Client: The target is a 4-oxalocrotonate tautomerase-like domain-containing protein from Pseudomonadota.

Target sequence: MPMITLNLSRPLDPDTRRAVVRAVTDLTAEVLGKKRELTALAVGHVEHWSVGAEPAGEALTAFHLEVRVTAGTNTKPEKANYIAAVWQALDELVGPLHPASYIVVTDLPADSWGYAGETQEVRHVRSRMVV

Starting nanobody: EVQLVESGGGLVQPGGSLRLSCAASGFTSLKFAIIGWVRRAPGKGEELVARIIIYIGSTYYADSVKGRFTISADISKNTAYLQMNSLRVEDTAVYYCARGGGFDFRRGAGSIWGQGTLVTVSS

Folding the sequences together gives this model.
Amino acid sequence: MPMITLNLSRPLDPDTRRAVVRAVTDLTAEVLGKKRELTALAVGHVEHWSVGAEPAGEALTAFHLEVRVTAGTNTKPEKANYIAAVWQALDELVGPLHPASYIVVTDLPADSWGYAGETQEVRHVRSRMVV
Amino acid sequence: EVQLVESGGGLVQPGGSLRLSCAASGFTSLKFAIIGWVRRAPGKGEELVARIIIYIGSTYYADSVKGRFTISADISKNTAYLQMNSLRVEDTAVYYCARGGGFDFRRGAGSIWGQGTLVTVSS
Repeated sequence: MPMITLNLSRPLDPDTRRAVVRAVTDLTAEVLGKKRELTALAVGHVEHWSVGAEPAGEALTAFHLEVRVTAGTNTKPEKANYIAAVWQALDELVGPLHPASYIVVTDLPADSWGYAGETQEVRHVRSRMVV
Repeated sequence: EVQLVESGGGLVQPGGSLRLSCAASGFTSLKFAIIGWVRRAPGKGEELVARIIIYIGSTYYADSVKGRFTISADISKNTAYLQMNSLRVEDTAVYYCARGGGFDFRRGAGSIWGQGTLVTVSS
């Protein structure tokens, strides 16, 4: 159920992209306890990147990763461990990394997002109904 | 703290085989690593002969070794391997295992290198 956006300052060859997609998906399941089959990941290349208003991301790979989850489903230690683990995996796969790259775990109210046309709140309420 | 240690080099006749090992130690896991074998022949520069993206098993080989060399890894042993078959005199070199800084195996570009192991192919 998480939605993940990963943007990088450099394009990835197909093999590296597969490794990145697999690593991020697996870490989302292993560290955040999310279902692999419902983990969506979009990988993009952002051509123009800056840090401190200066061009960046050519010599060092800059990136932004955001994972969106339902609020209350992950603890502070889980989020910290996820940020560290994903950093290490990306550093090894697409590094060296620009130190001003960000991994963001975004808690969303269950009524404010969803998949397949329904909120997470509606899905939670329906799953608790006896039918 | 992270170290790579090569072994398995030696003297072999043309047409022979050797298997090189690259053991990772310290606080290193090879799970997400990109491992390469780089060789340096006498009087020549360094050549990347093989590379593996361990997590997905994707491999690359230089044209000079395709069909003769096979790179592999065993995550449970924290070790990468280079199987060298049908060896030729021109394969004589010091072989280095390197953990890339991403795809970059150049020294000083975030890569980690072993000490090297000598392979001599001669009659």

Consultant: All structures and binding changes here are computational predictions, not experimental observations.

Client: Numbering each chain sequentially, the first design makes the binder edit Tyr55→His in CDR2. The tyrosine rests against target Arg22 and Ala23 and hydrogen-bonds to Asp26. What happens?

Consultant: The edit is predicted to destabilize the complex greatly. No reliable binding arrangement emerges, so I can only infer that the smaller ring cannot span those residues.

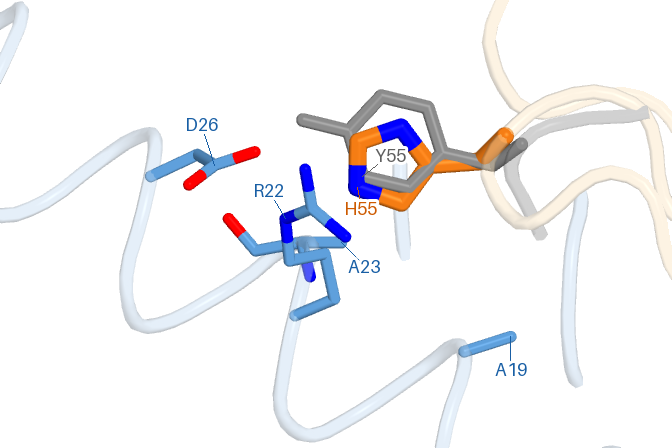
Tyr55→His, with the old side chain gray, the new one orange, and target Ala19, Arg22, Ala23 and Asp26 blue. In every panel, a dashed line is a polar contact in that particular model; a bond that most other predictions lack is treated as absent in the text.

Client: What about Ser58→Asp in CDR2? The serine hydrogen-bonds to target Asp15.

Consultant: That is predicted to destabilize the complex. Aspartate forms a salt bridge with target Arg18 but sits beside the negative Asp15, and repulsion probably outweighs the gain.

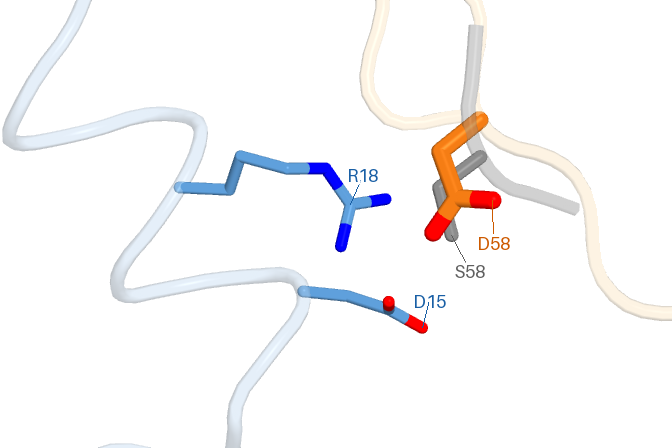
Ser58→Asp beside target Asp15 and Arg18.

Client: And Tyr55→Arg, replacing the ring that reaches target Asp26?

Consultant: A large destabilization is predicted. Arginine could in principle pair with that aspartate, but the binder's placement is too uncertain to interpret.

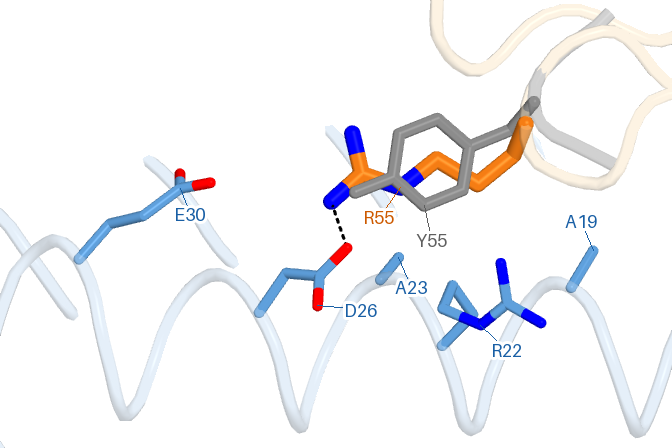
Tyr55→Arg with target Arg22, Ala23, Asp26 and Glu30.

Client: In CDR3, Phe103→Ser removes a ring lying against target Thr16. How does it fare?

Consultant: It is predicted to stabilize the complex, and this design becomes the baseline. Serine only grazes target Asp13, while binder Arg51 gains a salt bridge with target Asp15 and binder Ala33 loses a backbone hydrogen bond to target Glu92. This polar patch may suit a hydrophobic ring poorly.

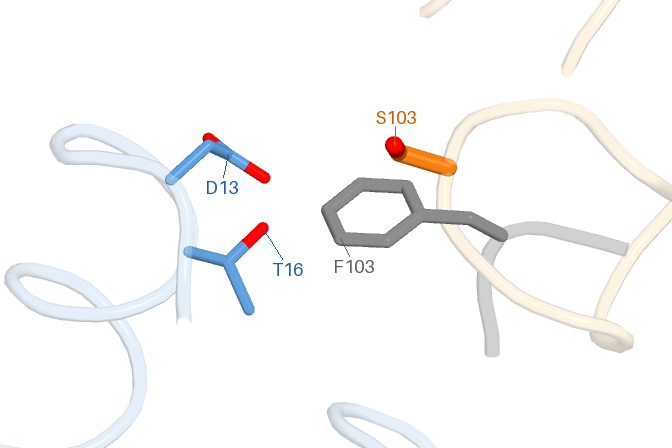
Phe103→Ser near target Asp13 and Thr16.

Client: Next is Ile56→Glu in CDR2, where isoleucine touches target Asp15, Arg18, Ala19 and Arg22.

Consultant: The predicted effect is destabilizing. Glutamate pairs with target Arg18 but leaves Asp15 and Arg22, and binder Ser58 loses its hydrogen bond. Nonpolar packing along this helix seems to be worth more than a salt bridge.

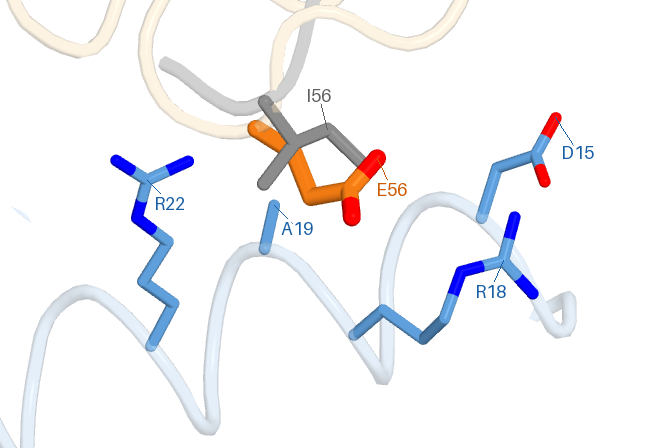
Ile56→Glu against target Asp15, Arg18, Ala19 and Arg22.

Client: What does Ile56→Tyr do on that same stretch of helix?

Consultant: It is predicted to destabilize the complex severely. Tyrosine still meets target Arg18, Ala19 and Arg22, so contacts alone hardly explain the size of the loss. The ring may be too bulky.

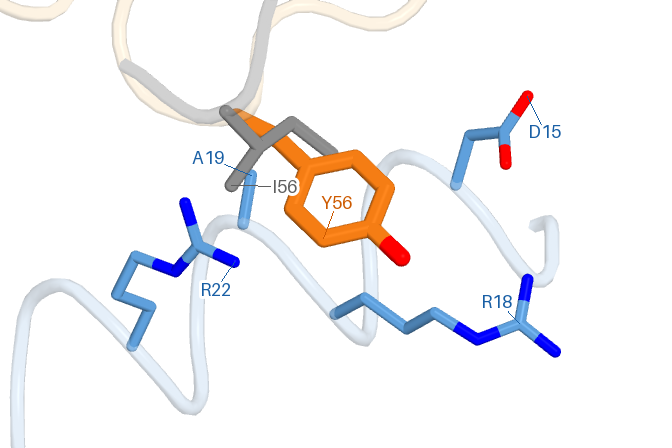
Ile56→Tyr with target Asp15, Arg18, Ala19 and Arg22.

Client: How about Tyr55→Lys? In the baseline, tyrosine covers target Arg22, Ala23 and Asp26.

Consultant: Destabilization is predicted, although lysine touches all three and forms a salt bridge with Asp26. Together with histidine and arginine, this suggests that the site prefers tyrosine's combination of a broad ring and a hydroxyl.

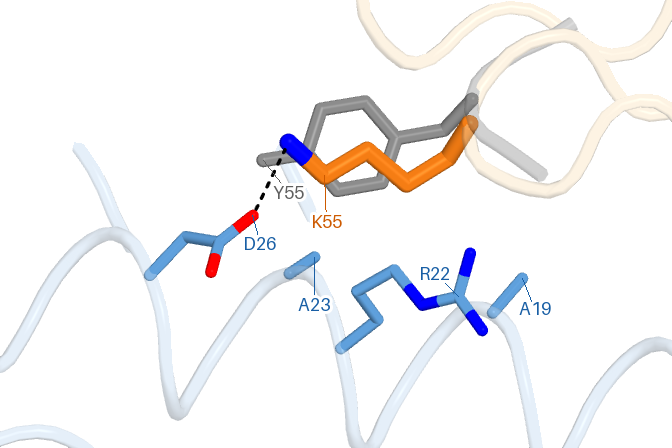
Tyr55→Lys facing target Ala19, Arg22, Ala23 and Asp26.

Client: And Ile56→Asp, where isoleucine stretches from target Asp15 to Arg22?

Consultant: This edit is expected to destabilize the complex. Aspartate touches only target Ala19, and binder Ser58 loses its hydrogen bond. The side chain is probably too short and polar to replace the packing.

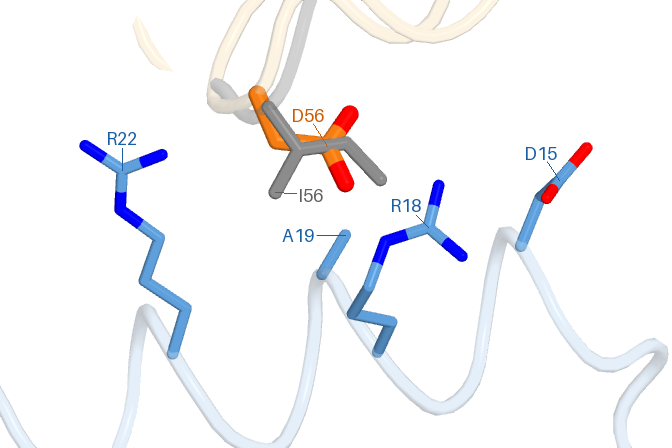
Ile56→Asp alongside target Asp15, Arg18, Ala19 and Arg22.

Client: Ser58→Asn changes a hydrogen-bond partner of target Asp15. What follows?

Consultant: The complex is predicted to be stabilized, so the edit joins Phe103→Ser in the baseline. Asparagine rests against Asp15 without that bond, while binder Phe32 gains contact with target Leu93 and binder Ser103 hydrogen-bonds to target Thr16. A neutral amide plausibly fills the space without aspartate's repulsion.

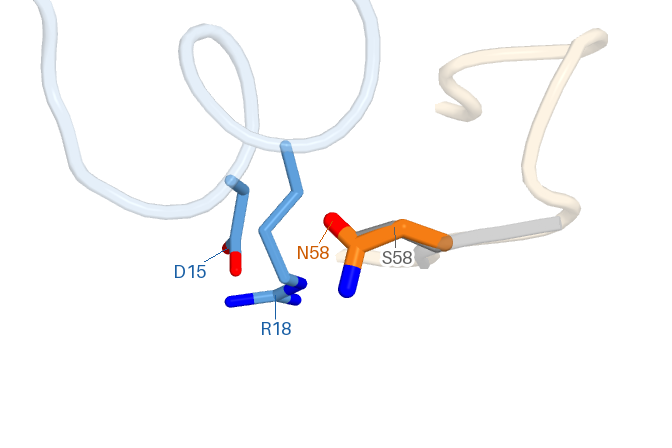
Ser58→Asn beside target Asp15 and Arg18.

Client: What of Ile53→Leu in CDR2? That isoleucine also leans on target Asp15.

Consultant: It is predicted to destabilize the complex sharply. Leucine keeps Asp15 and adds target Ala19, but binder Ile56 loses contact with target Arg22. Moving the side chain's branch point may disturb its neighbour.

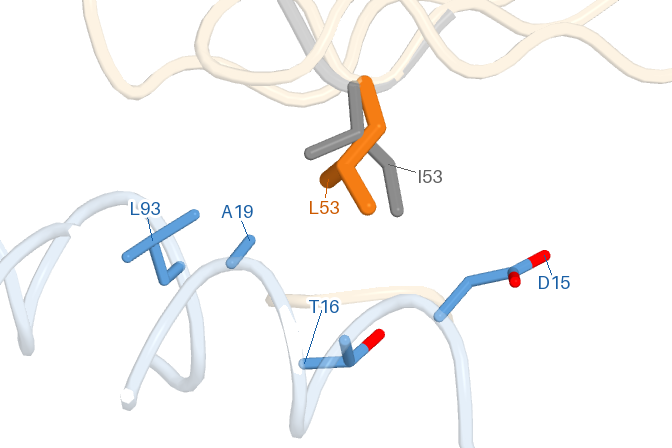
Ile53→Leu among target Asp15, Thr16, Ala19 and Leu93.

Client: And Ile56→Leu? The isoleucine now touches target Ala19 and Arg22.

Consultant: The prediction is a destabilized complex. Leucine keeps both and adds target Arg18, but binder Asn58 comes away from target Asp15. Shape appears to matter here as well as hydrophobicity.

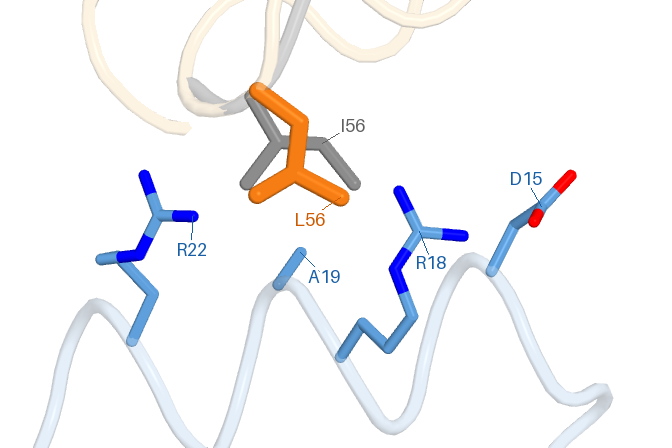
Ile56→Leu against target Asp15, Arg18, Ala19 and Arg22.

Client: Leu30→Phe alters a CDR1 residue with no lasting target contact. Does it matter?

Consultant: It is predicted to stabilize the complex and is carried into the baseline. Phenylalanine makes no consistent contact either, and binder Phe32 loses touch with target Leu93, so the contacts do not explain the gain.

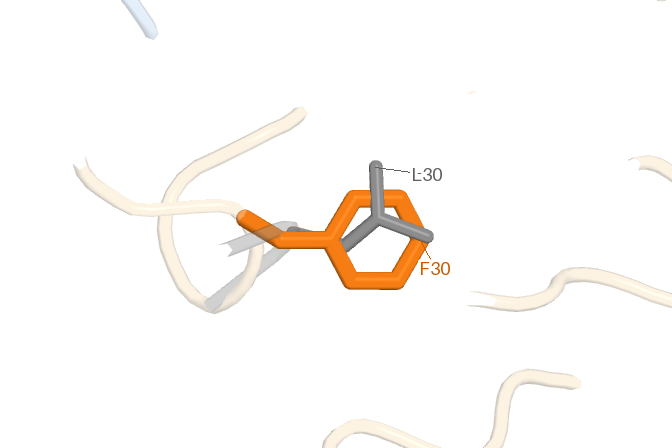
Leu30→Phe, with no target residue near enough to draw.

Client: What about Ser103→Lys? The serine now hydrogen-bonds to target Asp13 and Thr16.

Consultant: Predicted stability is about the same, and serine stays. Lysine forms a salt bridge with Asp13, but binder Arg51 loses its own with target Asp15, so the changes may cancel.

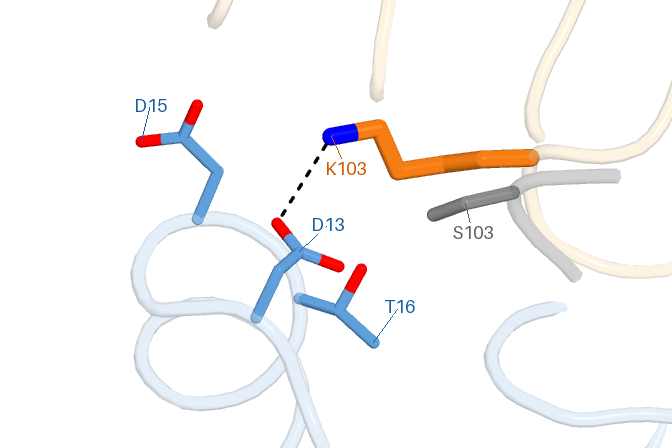
Ser103→Lys near target Asp13, Asp15 and Thr16.

Client: And Ser103→Tyr, starting from those same hydrogen bonds?

Consultant: Tyrosine is predicted to destabilize the complex. It lies against target Asp13 and makes neither bond. As with phenylalanine, an aromatic ring seems ill suited here.

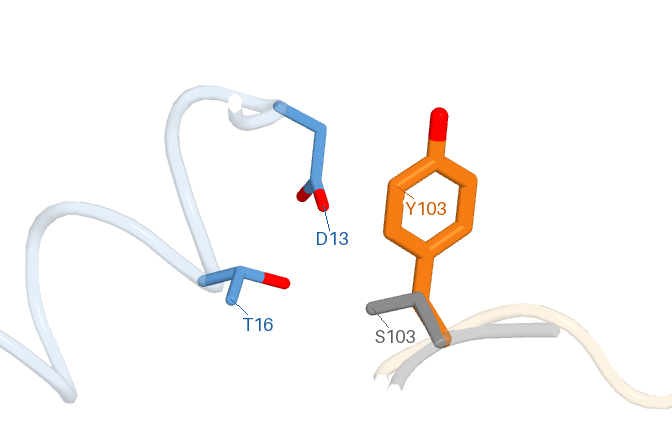
Ser103→Tyr near target Asp13 and Thr16.

Client: In CDR3, how does Gly102→Tyr fare? The glycine's backbone hydrogen-bonds to that of target Gly95.

Consultant: The computed effect is destabilizing. Tyrosine contacts target Arg10, and the backbone bond disappears. Glycine's small size and flexibility probably let the two loops approach closely.

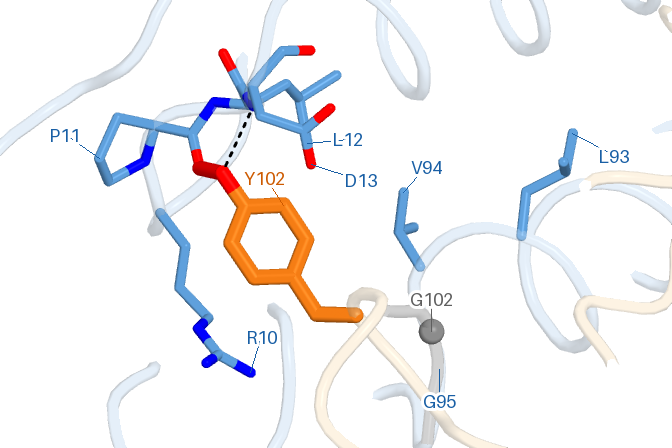
Gly102→Tyr with target Arg10, Asp13, Leu93 and Gly95.

Client: What does Ser29→Thr do in CDR1, where serine just brushes target Glu92?

Consultant: It is predicted to leave stability essentially unchanged and is not kept. Threonine meets target Gln88 as binder Thr28 loses it, apparently an even trade.

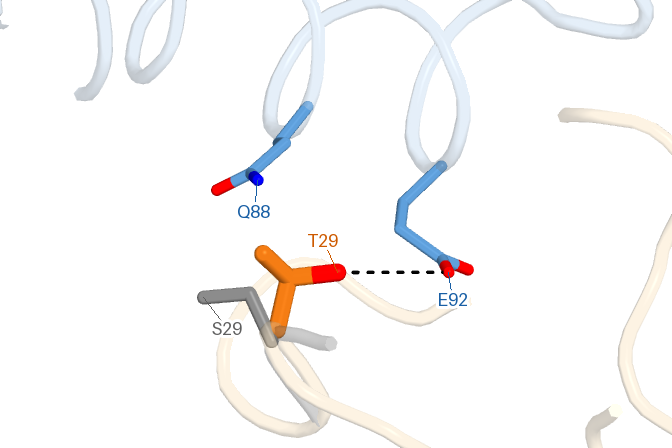
Ser29→Thr beside target Gln88 and Glu92.

Client: And Thr28→Gln, at the CDR1 residue resting on target Gln88?

Consultant: No appreciable change is predicted, so the baseline stands. Glutamine keeps that contact, suggesting that either polar side chain serves.

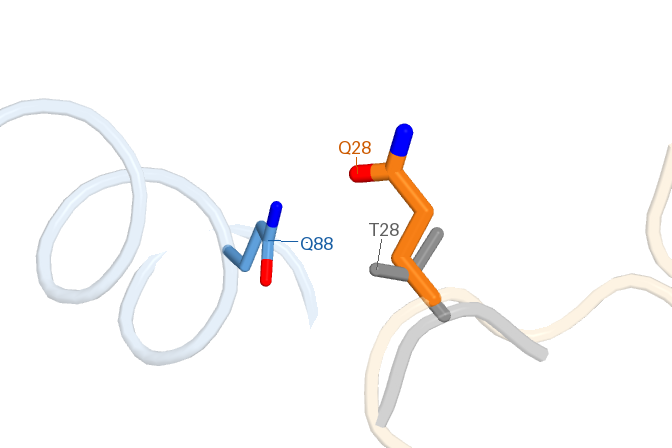
Thr28→Gln next to target Gln88.

Client: Which design comes out best overall?

Consultant: Leu30→Phe/Ser58→Asn/Phe103→Ser, which is predicted to stabilize the complex greatly relative to the start, with a confidently modelled interface.

Its sequence is: EVQLVESGGGLVQPGGSLRLSCAASGFTSFKFAIIGWVRRAPGKGEELVARIIIYIGNTYYADSVKGRFTISADISKNTAYLQMNSLRVEDTAVYYCARGGGSDFRRGAGSIWGQGTLVTVSS

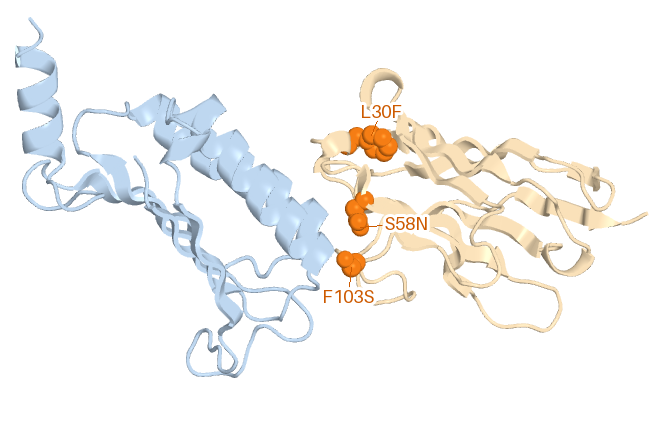
The whole final complex, with the target pale blue, the binder pale orange, and side chains that differ from the start as orange spheres.

Client: What does this target want from a binder?

Consultant: The predictions favor a CDR2 closely fitted to the target helix running from Asp15 to Asp26. Binder Tyr55 supplies a ring over target Arg22 and Ala23 and a hydrogen bond to Asp26. Binder Ile53 and Ile56 supply packing that even leucine does not match. Target Asp15 is best met by the binder's positive Arg51 and neutral Asn58.

On the target's other contacting helix, Ala89, Glu92 and Leu93 meet the binder's hydrophobic Phe27, Phe32 and Ile34, and binder Arg99 pairs with target Glu92, although no edit tests these binder positions. In CDR3, the predictions favor glycine at 102 for the backbone bond and a polar, nonaromatic residue at 103. In CDR1, they favor phenylalanine at 30 for unclear reasons and tolerate the polar swaps at 28 and 29.

They argue against acids at binder positions 56 and 58, aromatic rings at 56, 102 and 103, and giving up a well-fitted side chain just to gain a salt bridge.